# Reading the interface of a minibinder against a cytochrome c domain protein

The starting design is a helical minibinder of 71 residues that rests its first and third helices against a cytochrome c domain-containing protein from Pseudomonadota. All structures here are computed, so read every effect on binding as a prediction, not a measurement.

Target sequence: MNKYLFLLILAASTAHADPFAKGDATNGKNLFTKYDCNSCHKGKVGGDGNAIFTRPDRIVNSAEMLIARMEQCSGAIGKNLPAQEKLDLAAYLNQKYYHFK

Starting binder: SAEEAAQLIFLQKLLEMMQIVEKIMASKDPGERKKLKAKLEKTAADAIKKLPPEMAKHFDKFYQQLKNYVN

Folding the sequences together gives this model.
């Protein structure tokens, strides 16, 4: 479990800066494809799975909730991803879909 | 450390609440929805009891958001 990722996100949120400023969204996009992160999402929302991020009833509505969901996804793919990779993925998803501040 | 353990509890309980809310949103059975709402409340209360006061106040804001989402 990566406590430094959680600490970094909480600190960024309280400082009102970009909560994923230390994440590399370009690398996050590459990791999203590499780990096939949509494989589970296809079963939930159909298609290529991306609708899980844009559907009107999505629950993720804050940086903290995105990080909580990322921990779930990291565990579900069985990789126990390094903190930096989880941050890169969160930065990618935030840049592309969520736009949390 | 104790701060790190509290932050882990925060994250784990937030995820649990999010998963419960997803189940509520997917259910059309009034009885099941009522049981899940009670589980949501219990999950939040357990987290608030375990967290330091400042973190508990912050956590409660997420609980109120999620509770309102399903009411």
């Amino acid at each position: 479990m990566n406590k430094y990722l959680f600490l970094l996100i909480l600190a960024a949120s309280t400082a009102h800066a970009d909560p994923f400023a230390k994440g590399d969204a370009t690398n996050g996009k590459n990791l999203f494809t590499k780990y096939d992160c949509n494989s589970c999402h296809k079963g939930k929302v159909g298609g290529d799975g991306n609708a899980i991020f844009t559907r009107p009833d999505r629950i993720v509505n804050s940086a903290e909730m995105l990080i909580a969901r990322m921990e779930q996804c990291s565990g579900a793919i069985g990789k126990n991803l390094p903190a930096q990779e989880k941050l890169d993925l969160a930065a990618y998803l935030n840049q592309k879909y969520y736009h949390f501040k | 450390s104790a701060e790190e353990a509290a932050q882990l509890i925060f994250l784990q309980k937030l995820l649990e609440m999010m998963q419960i809310v997803e189940k509520i949103m997917a259910s059309k059975d009034p009885g099941e929805r009522k049981k899940l709402k009670a589980k949501l409340e219990k999950t939040a209360a357990d987290a608030i009891k375990k967290l330091p006061p400042e973190m508990a106040k912050h956590f409660d804001k997420f609980y109120q958001q999620l509770k309102n989402y399903v009411n």

Helix 1 supplies most of the interface. Its beginning meets the target's N-terminal segment, its middle lies along the target helix bearing E64, M65, A68, R69 and Q72, and its end reaches a target loop at D57 and I59. Helix 3 adds contacts with the same helix and loop. Each variant is made from, and compared with, the parent sequence, meaning the best design so far.

## 1. E22H and Y69H

Binder E22 touches target I59 and forms a salt bridge with target R69. Binder Y69 also touches I59 and hydrogen-bonds to the backbone of target R58. Both become histidine.

This variant is predicted to be a weaker binder than the parent sequence. It has no reliable placement on the target. Losing the negative charge beside R69 is a plausible cause, though a paired change cannot establish that.

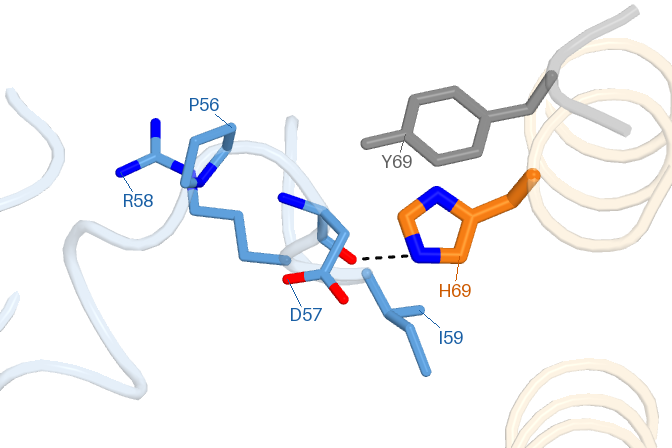
Y69H near target D57, R58 and I59, with the old side chain gray, the new one orange and target residues blue. These views use one predicted model apiece and draw its polar contacts as dashes; some don't hold up in repeat predictions, and the text doesn't count them.

## 2. L8M and Q19W

Binder L8, which rests against target M1, becomes methionine. Binder Q19, which only grazes target Q72, becomes tryptophan.

The prediction is weakened binding relative to the parent sequence. The modelled complex is too uncertain to show whether the flexible methionine or the bulky tryptophan is responsible.

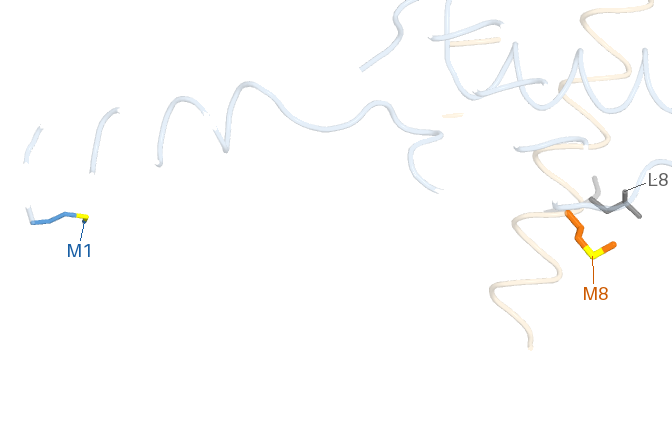
L8M beside target M1.

## 3. L15I and F62N

Binder L15, against target A68 and Q72, becomes isoleucine. Binder F62, against target E64 and M65, becomes asparagine.

Together, these changes greatly strengthen predicted binding, and both are carried forward. I15 keeps the leucine's partners, while N62 still touches M65 and adds a hydrogen bond to target S62. Elsewhere, binder F10, Q65 and L66 gain contacts with target E64, M65 and I59, respectively. A small polar side chain may suit the edge of the target loop and let helix 3 settle closer, although I15 may share the credit.

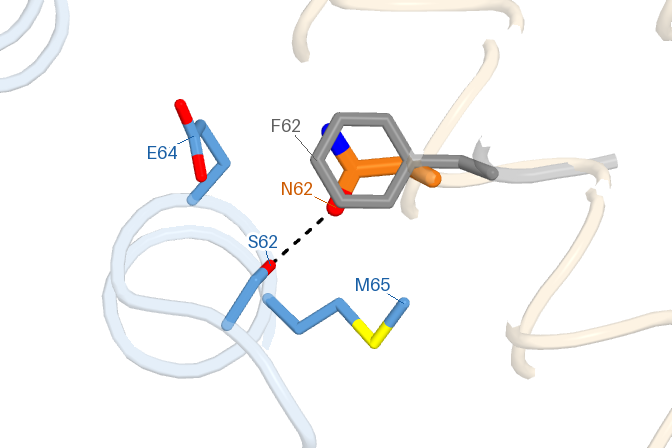
F62N among target S62, E64 and M65.

## 4. E4R and L66A

Binder E4, which has no stable target contact in this parent sequence, becomes arginine. Binder L66, which lies against target I59 and M65, becomes alanine.

After these changes, the design is expected to bind much more loosely, and its position on the target is uncertain. Alanine is probably too short to cover the two hydrophobic residues. Arginine may also be unwelcome near target K3, the salt-bridge partner of E4 in the starting design.

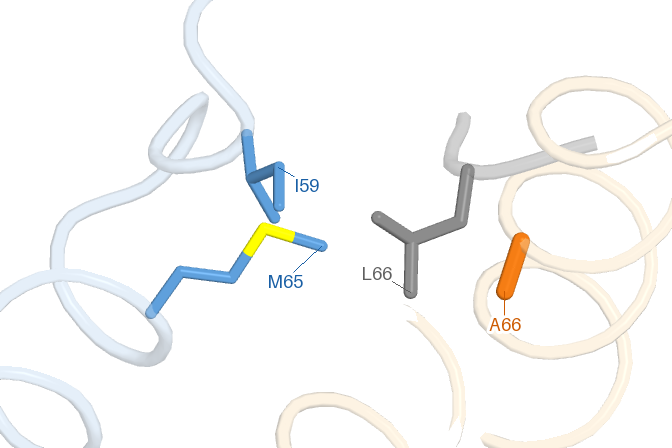
L66A beside target I59 and M65.

## 5. L11F and H58I

Binder L11, touching target M1, I67, A68 and E71, becomes phenylalanine. Binder H58, just within reach of target E64, becomes isoleucine.

The variant is a stronger predicted binder and becomes the parent sequence. F11 lies against target E64, I67 and A68, I58 contacts E64, and binder N62 gains a hydrogen bond to E64. Both new side chains may cover the glutamate's nonpolar stem while leaving it able to accept that bond.

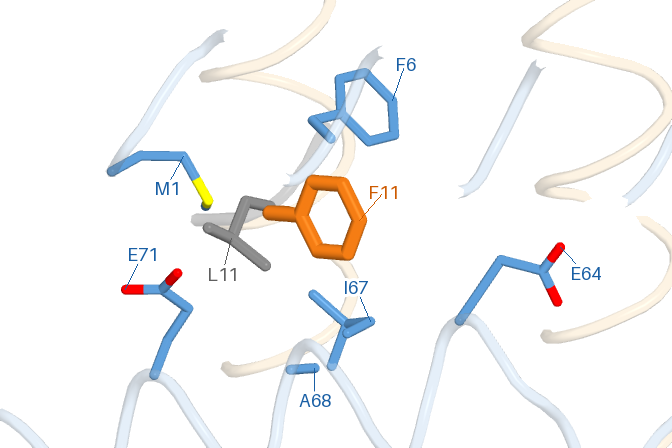
L11F among target M1, F6, E64, I67, A68 and E71.

## 6. Q65V

Binder Q65, which leans on target M65, becomes valine.

Computed binding is about unchanged, and the parent sequence keeps glutamine. Valine touches the same methionine, suggesting that this contact does not need glutamine's amide.

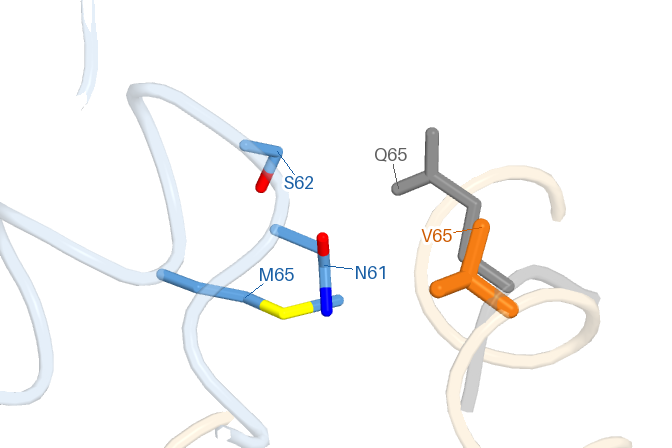
Q65V near target N61, S62 and M65.

## 7. Q7L and I15E

Binder Q7, against target F6, becomes leucine. Binder I15, against target A68 and Q72, becomes glutamate.

The modelled effect of the pair is to weaken binding. L7 touches target M1 and F6, while E15 keeps Q72, leaves A68 and forms a salt bridge with target R69. Binder F11 and M18 also gain contacts, with target I9 and V60 respectively. Added contacts need not help: stripping water from a glutamate and losing the nonpolar cover on A68 may cost more than the salt bridge returns.

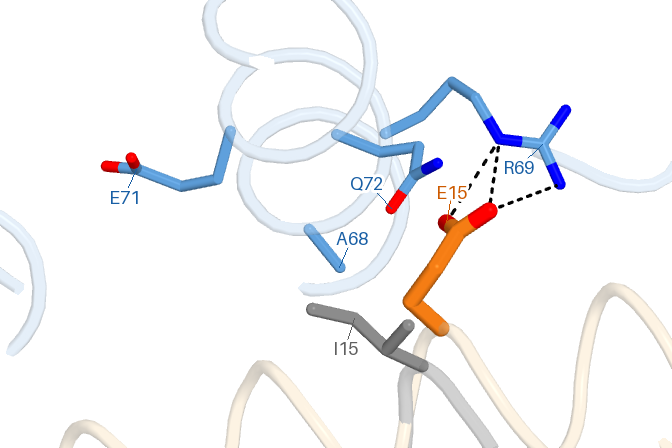
I15E among target A68, R69, E71 and Q72.

## 8. F11I and F59L

Binder F11, on target E64, I67 and A68, becomes isoleucine. Binder F59, with no consistent target partner, becomes leucine.

After these changes, the design is expected to bind about as before, and neither is kept. I11 touches target I67 and E71, L59 still lacks a steady partner, and binder Y69 loses its contact with target I59. Position 11 appears to accept more than one hydrophobic shape.

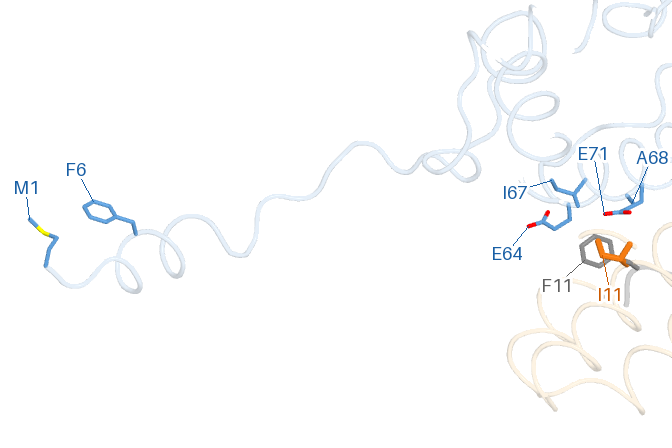
F11I near target E64, I67, A68 and E71.

## 9. L8F and I58F

Binder L8 now makes no lasting target contact, while binder I58 rests on target E64. Both become phenylalanine.

This variant is modelled as a weaker binder than the parent sequence. F8 finds no regular partner, and F58 touches target L10 in place of E64. Binder N62 loses its hydrogen bond to E64, and binder Y69 loses packing against target R58. The ring at position 58 may be too large to preserve the arrangement around E64.

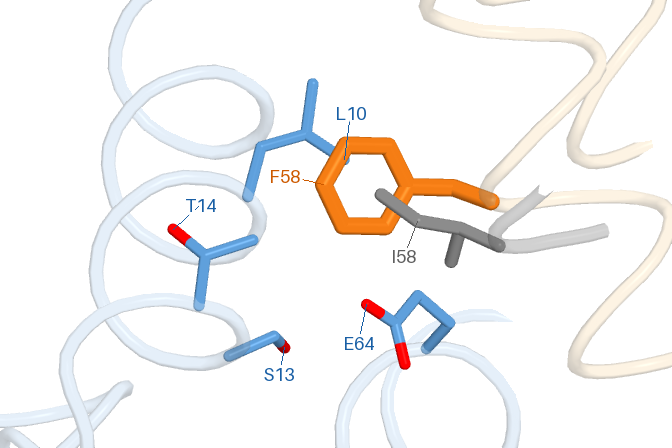
I58F near target L10, S13, T14 and E64.

## 10. E22D and N62I

Binder E22, which touches target I59 and pairs with target R69, shortens to aspartate. Binder N62, which hydrogen-bonds to target S62 and E64 and touches M65, becomes isoleucine.

The prediction is sharply weakened binding. D22 retains the salt bridge but leaves I59, and I62 retains M65 but loses the hydrogen bonds. Binder I15 gains target E71, while binder F11, M18 and M25 lose target A68, I59 and D57, respectively. The missing hydrogen bonds and shorter acid may together shift the binder out of its fit.

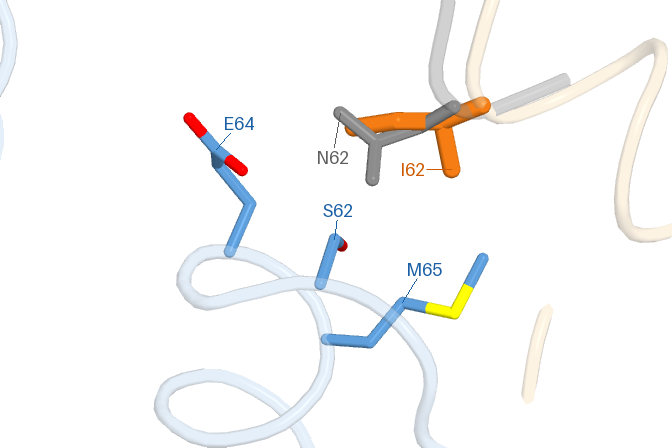
N62I among target S62, E64 and M65.

## 11. Y69H

Binder Y69 lies along target D57, R58 and I59, with a hydrogen bond to the R58 backbone. It becomes histidine, this time as the only change.

Y69H strengthens predicted binding and joins the parent sequence. H69 touches D57 and I59 and hydrogen-bonds to the D57 backbone, so the smaller ring may fit this loop better. This points to E22H as the likely liability in variant 1, although the parent sequence differs between the two comparisons.

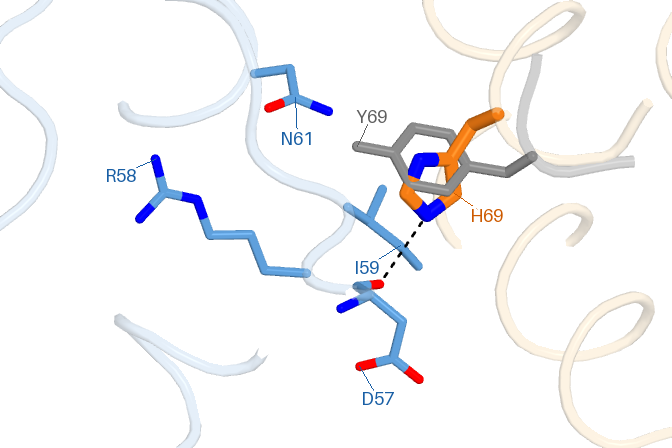
Y69H beside target D57, R58, I59 and N61.

## 12. E22R

Binder E22, still touching target I59 and paired with target R69, becomes arginine.

After E22R, the design is expected to bind more loosely. Both interactions disappear, and the new positive charge sits close to R69. Replacing attraction with repulsion is the likely explanation.

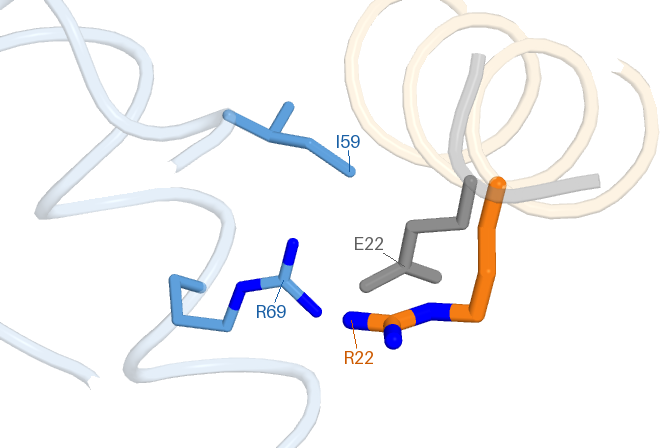
E22R beside target I59 and R69.

## 13. I15P and M25K

Binder I15, on target A68 and Q72, becomes proline. Binder M25, on target D57 and I59, becomes lysine.

These changes weaken predicted binding severely and leave no trustworthy bound structure. Proline lacks the backbone NH that a helix uses for hydrogen bonding, so it probably distorts helix 1. Lysine's separate effect is unknown.

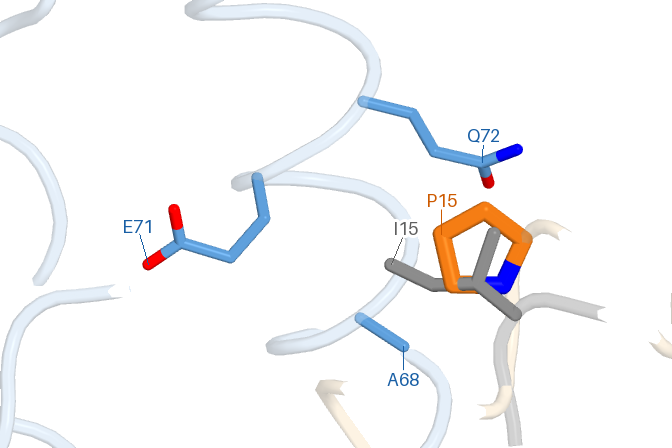
I15P near target A68, E71 and Q72, with the variant laid onto the earlier design's pose.

## 14. M18Y

Binder M18, nestled among target I59, M65 and R69, becomes tyrosine.

The variant is predicted to be a far weaker binder than the parent sequence. Its contacts cannot be assigned with confidence, but the single change shows how sensitive this position is. Flexible methionine probably fits between the target's loop and helix in a way that a rigid ring cannot.

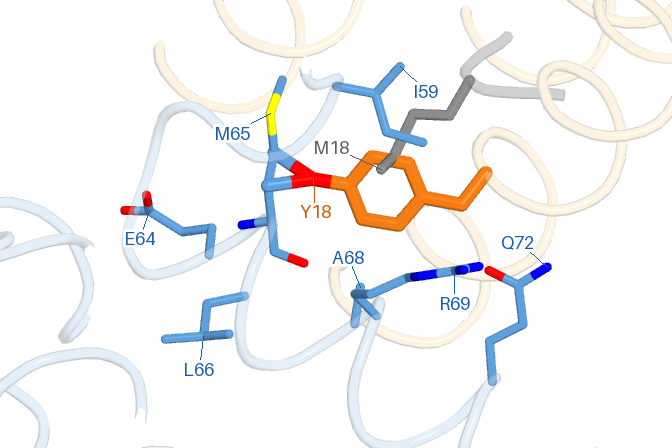
M18Y among target I59, M65, A68 and R69.

## 15. E22Y and H69W

Binder E22, the partner of target I59 and R69, becomes tyrosine. Binder H69, which touches target I59 and hydrogen-bonds to the backbone of target D57, becomes tryptophan.

Computed binding is greatly weakened, with no dependable placement of the binder. Tyrosine cannot supply the salt bridge, and two larger rings may crowd the target loop.

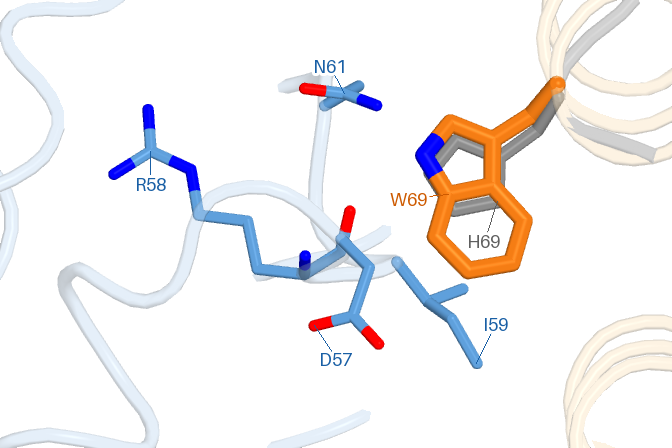
H69W near target D57, R58, I59 and N61, with the variant laid onto the earlier design's pose.

## 16. N62W and Q65S

Binder N62, which hydrogen-bonds to target S62 and E64 and touches M65, becomes tryptophan. Binder Q65, here only brushing target N61, S62 and M65, becomes serine.

After these changes, the design is expected to bind far more loosely, and its bound arrangement is unclear. Since position 65 tolerates valine, the likelier cause is tryptophan, which puts bulk where a compact amide makes hydrogen bonds.

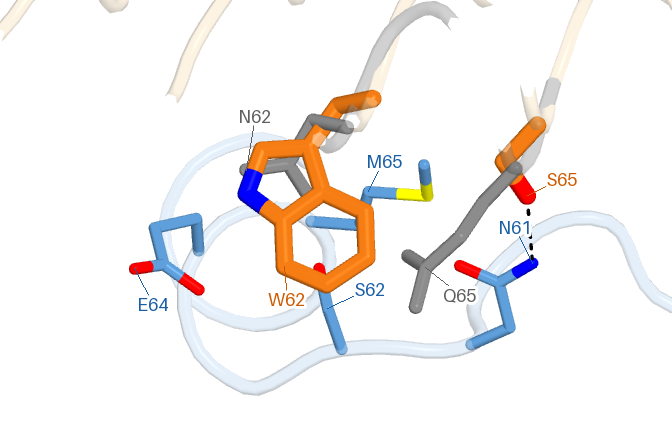
N62W and Q65S near target N61, S62, E64 and M65.

## What this target wants from a binder

The best design overall is variant 11, which carries L11F, L15I, H58I, F62N and Y69H. Its predicted binding is far better than the starting design's, and its interface is modelled with confidence.

Final binder: SAEEAAQLIFFQKLIEMMQIVEKIMASKDPGERKKLKAKLEKTAADAIKKLPPEMAKIFDKNYQQLKNHVN

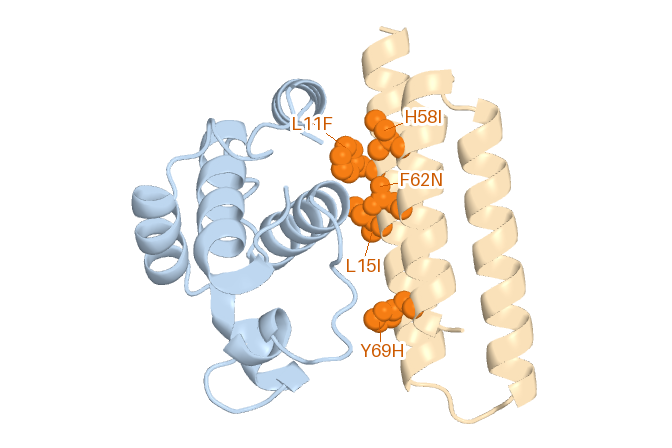
The whole final complex, with the target pale blue, the binder pale orange and side chains that differ from the start shown as orange spheres.

The predictions favor a hydrophobic stripe along binder helix 1. F11, L14 and I15 cover the target helix around A68, M18 reaches between target I59 and M65, and V21 and M25 continue onto I59. On helix 3, binder I58 and L66 extend that cover to target E64 and M65. Position 11 seems adaptable, whereas position 18 strongly prefers methionine to tyrosine.

Around this stripe, the favored designs place polar groups precisely: glutamate at binder position 22 opposite target R69, asparagine at 62 for target S62 and E64, and histidine at 69 against the target loop's backbone.

The predictions argue most directly against arginine at binder position 22 and tyrosine at 18. Less certainly, because the changes come in pairs, they also disfavor large rings at 58, bulky or nonpolar residues at 62, a very short side chain at 66, and proline or a negative charge at 15.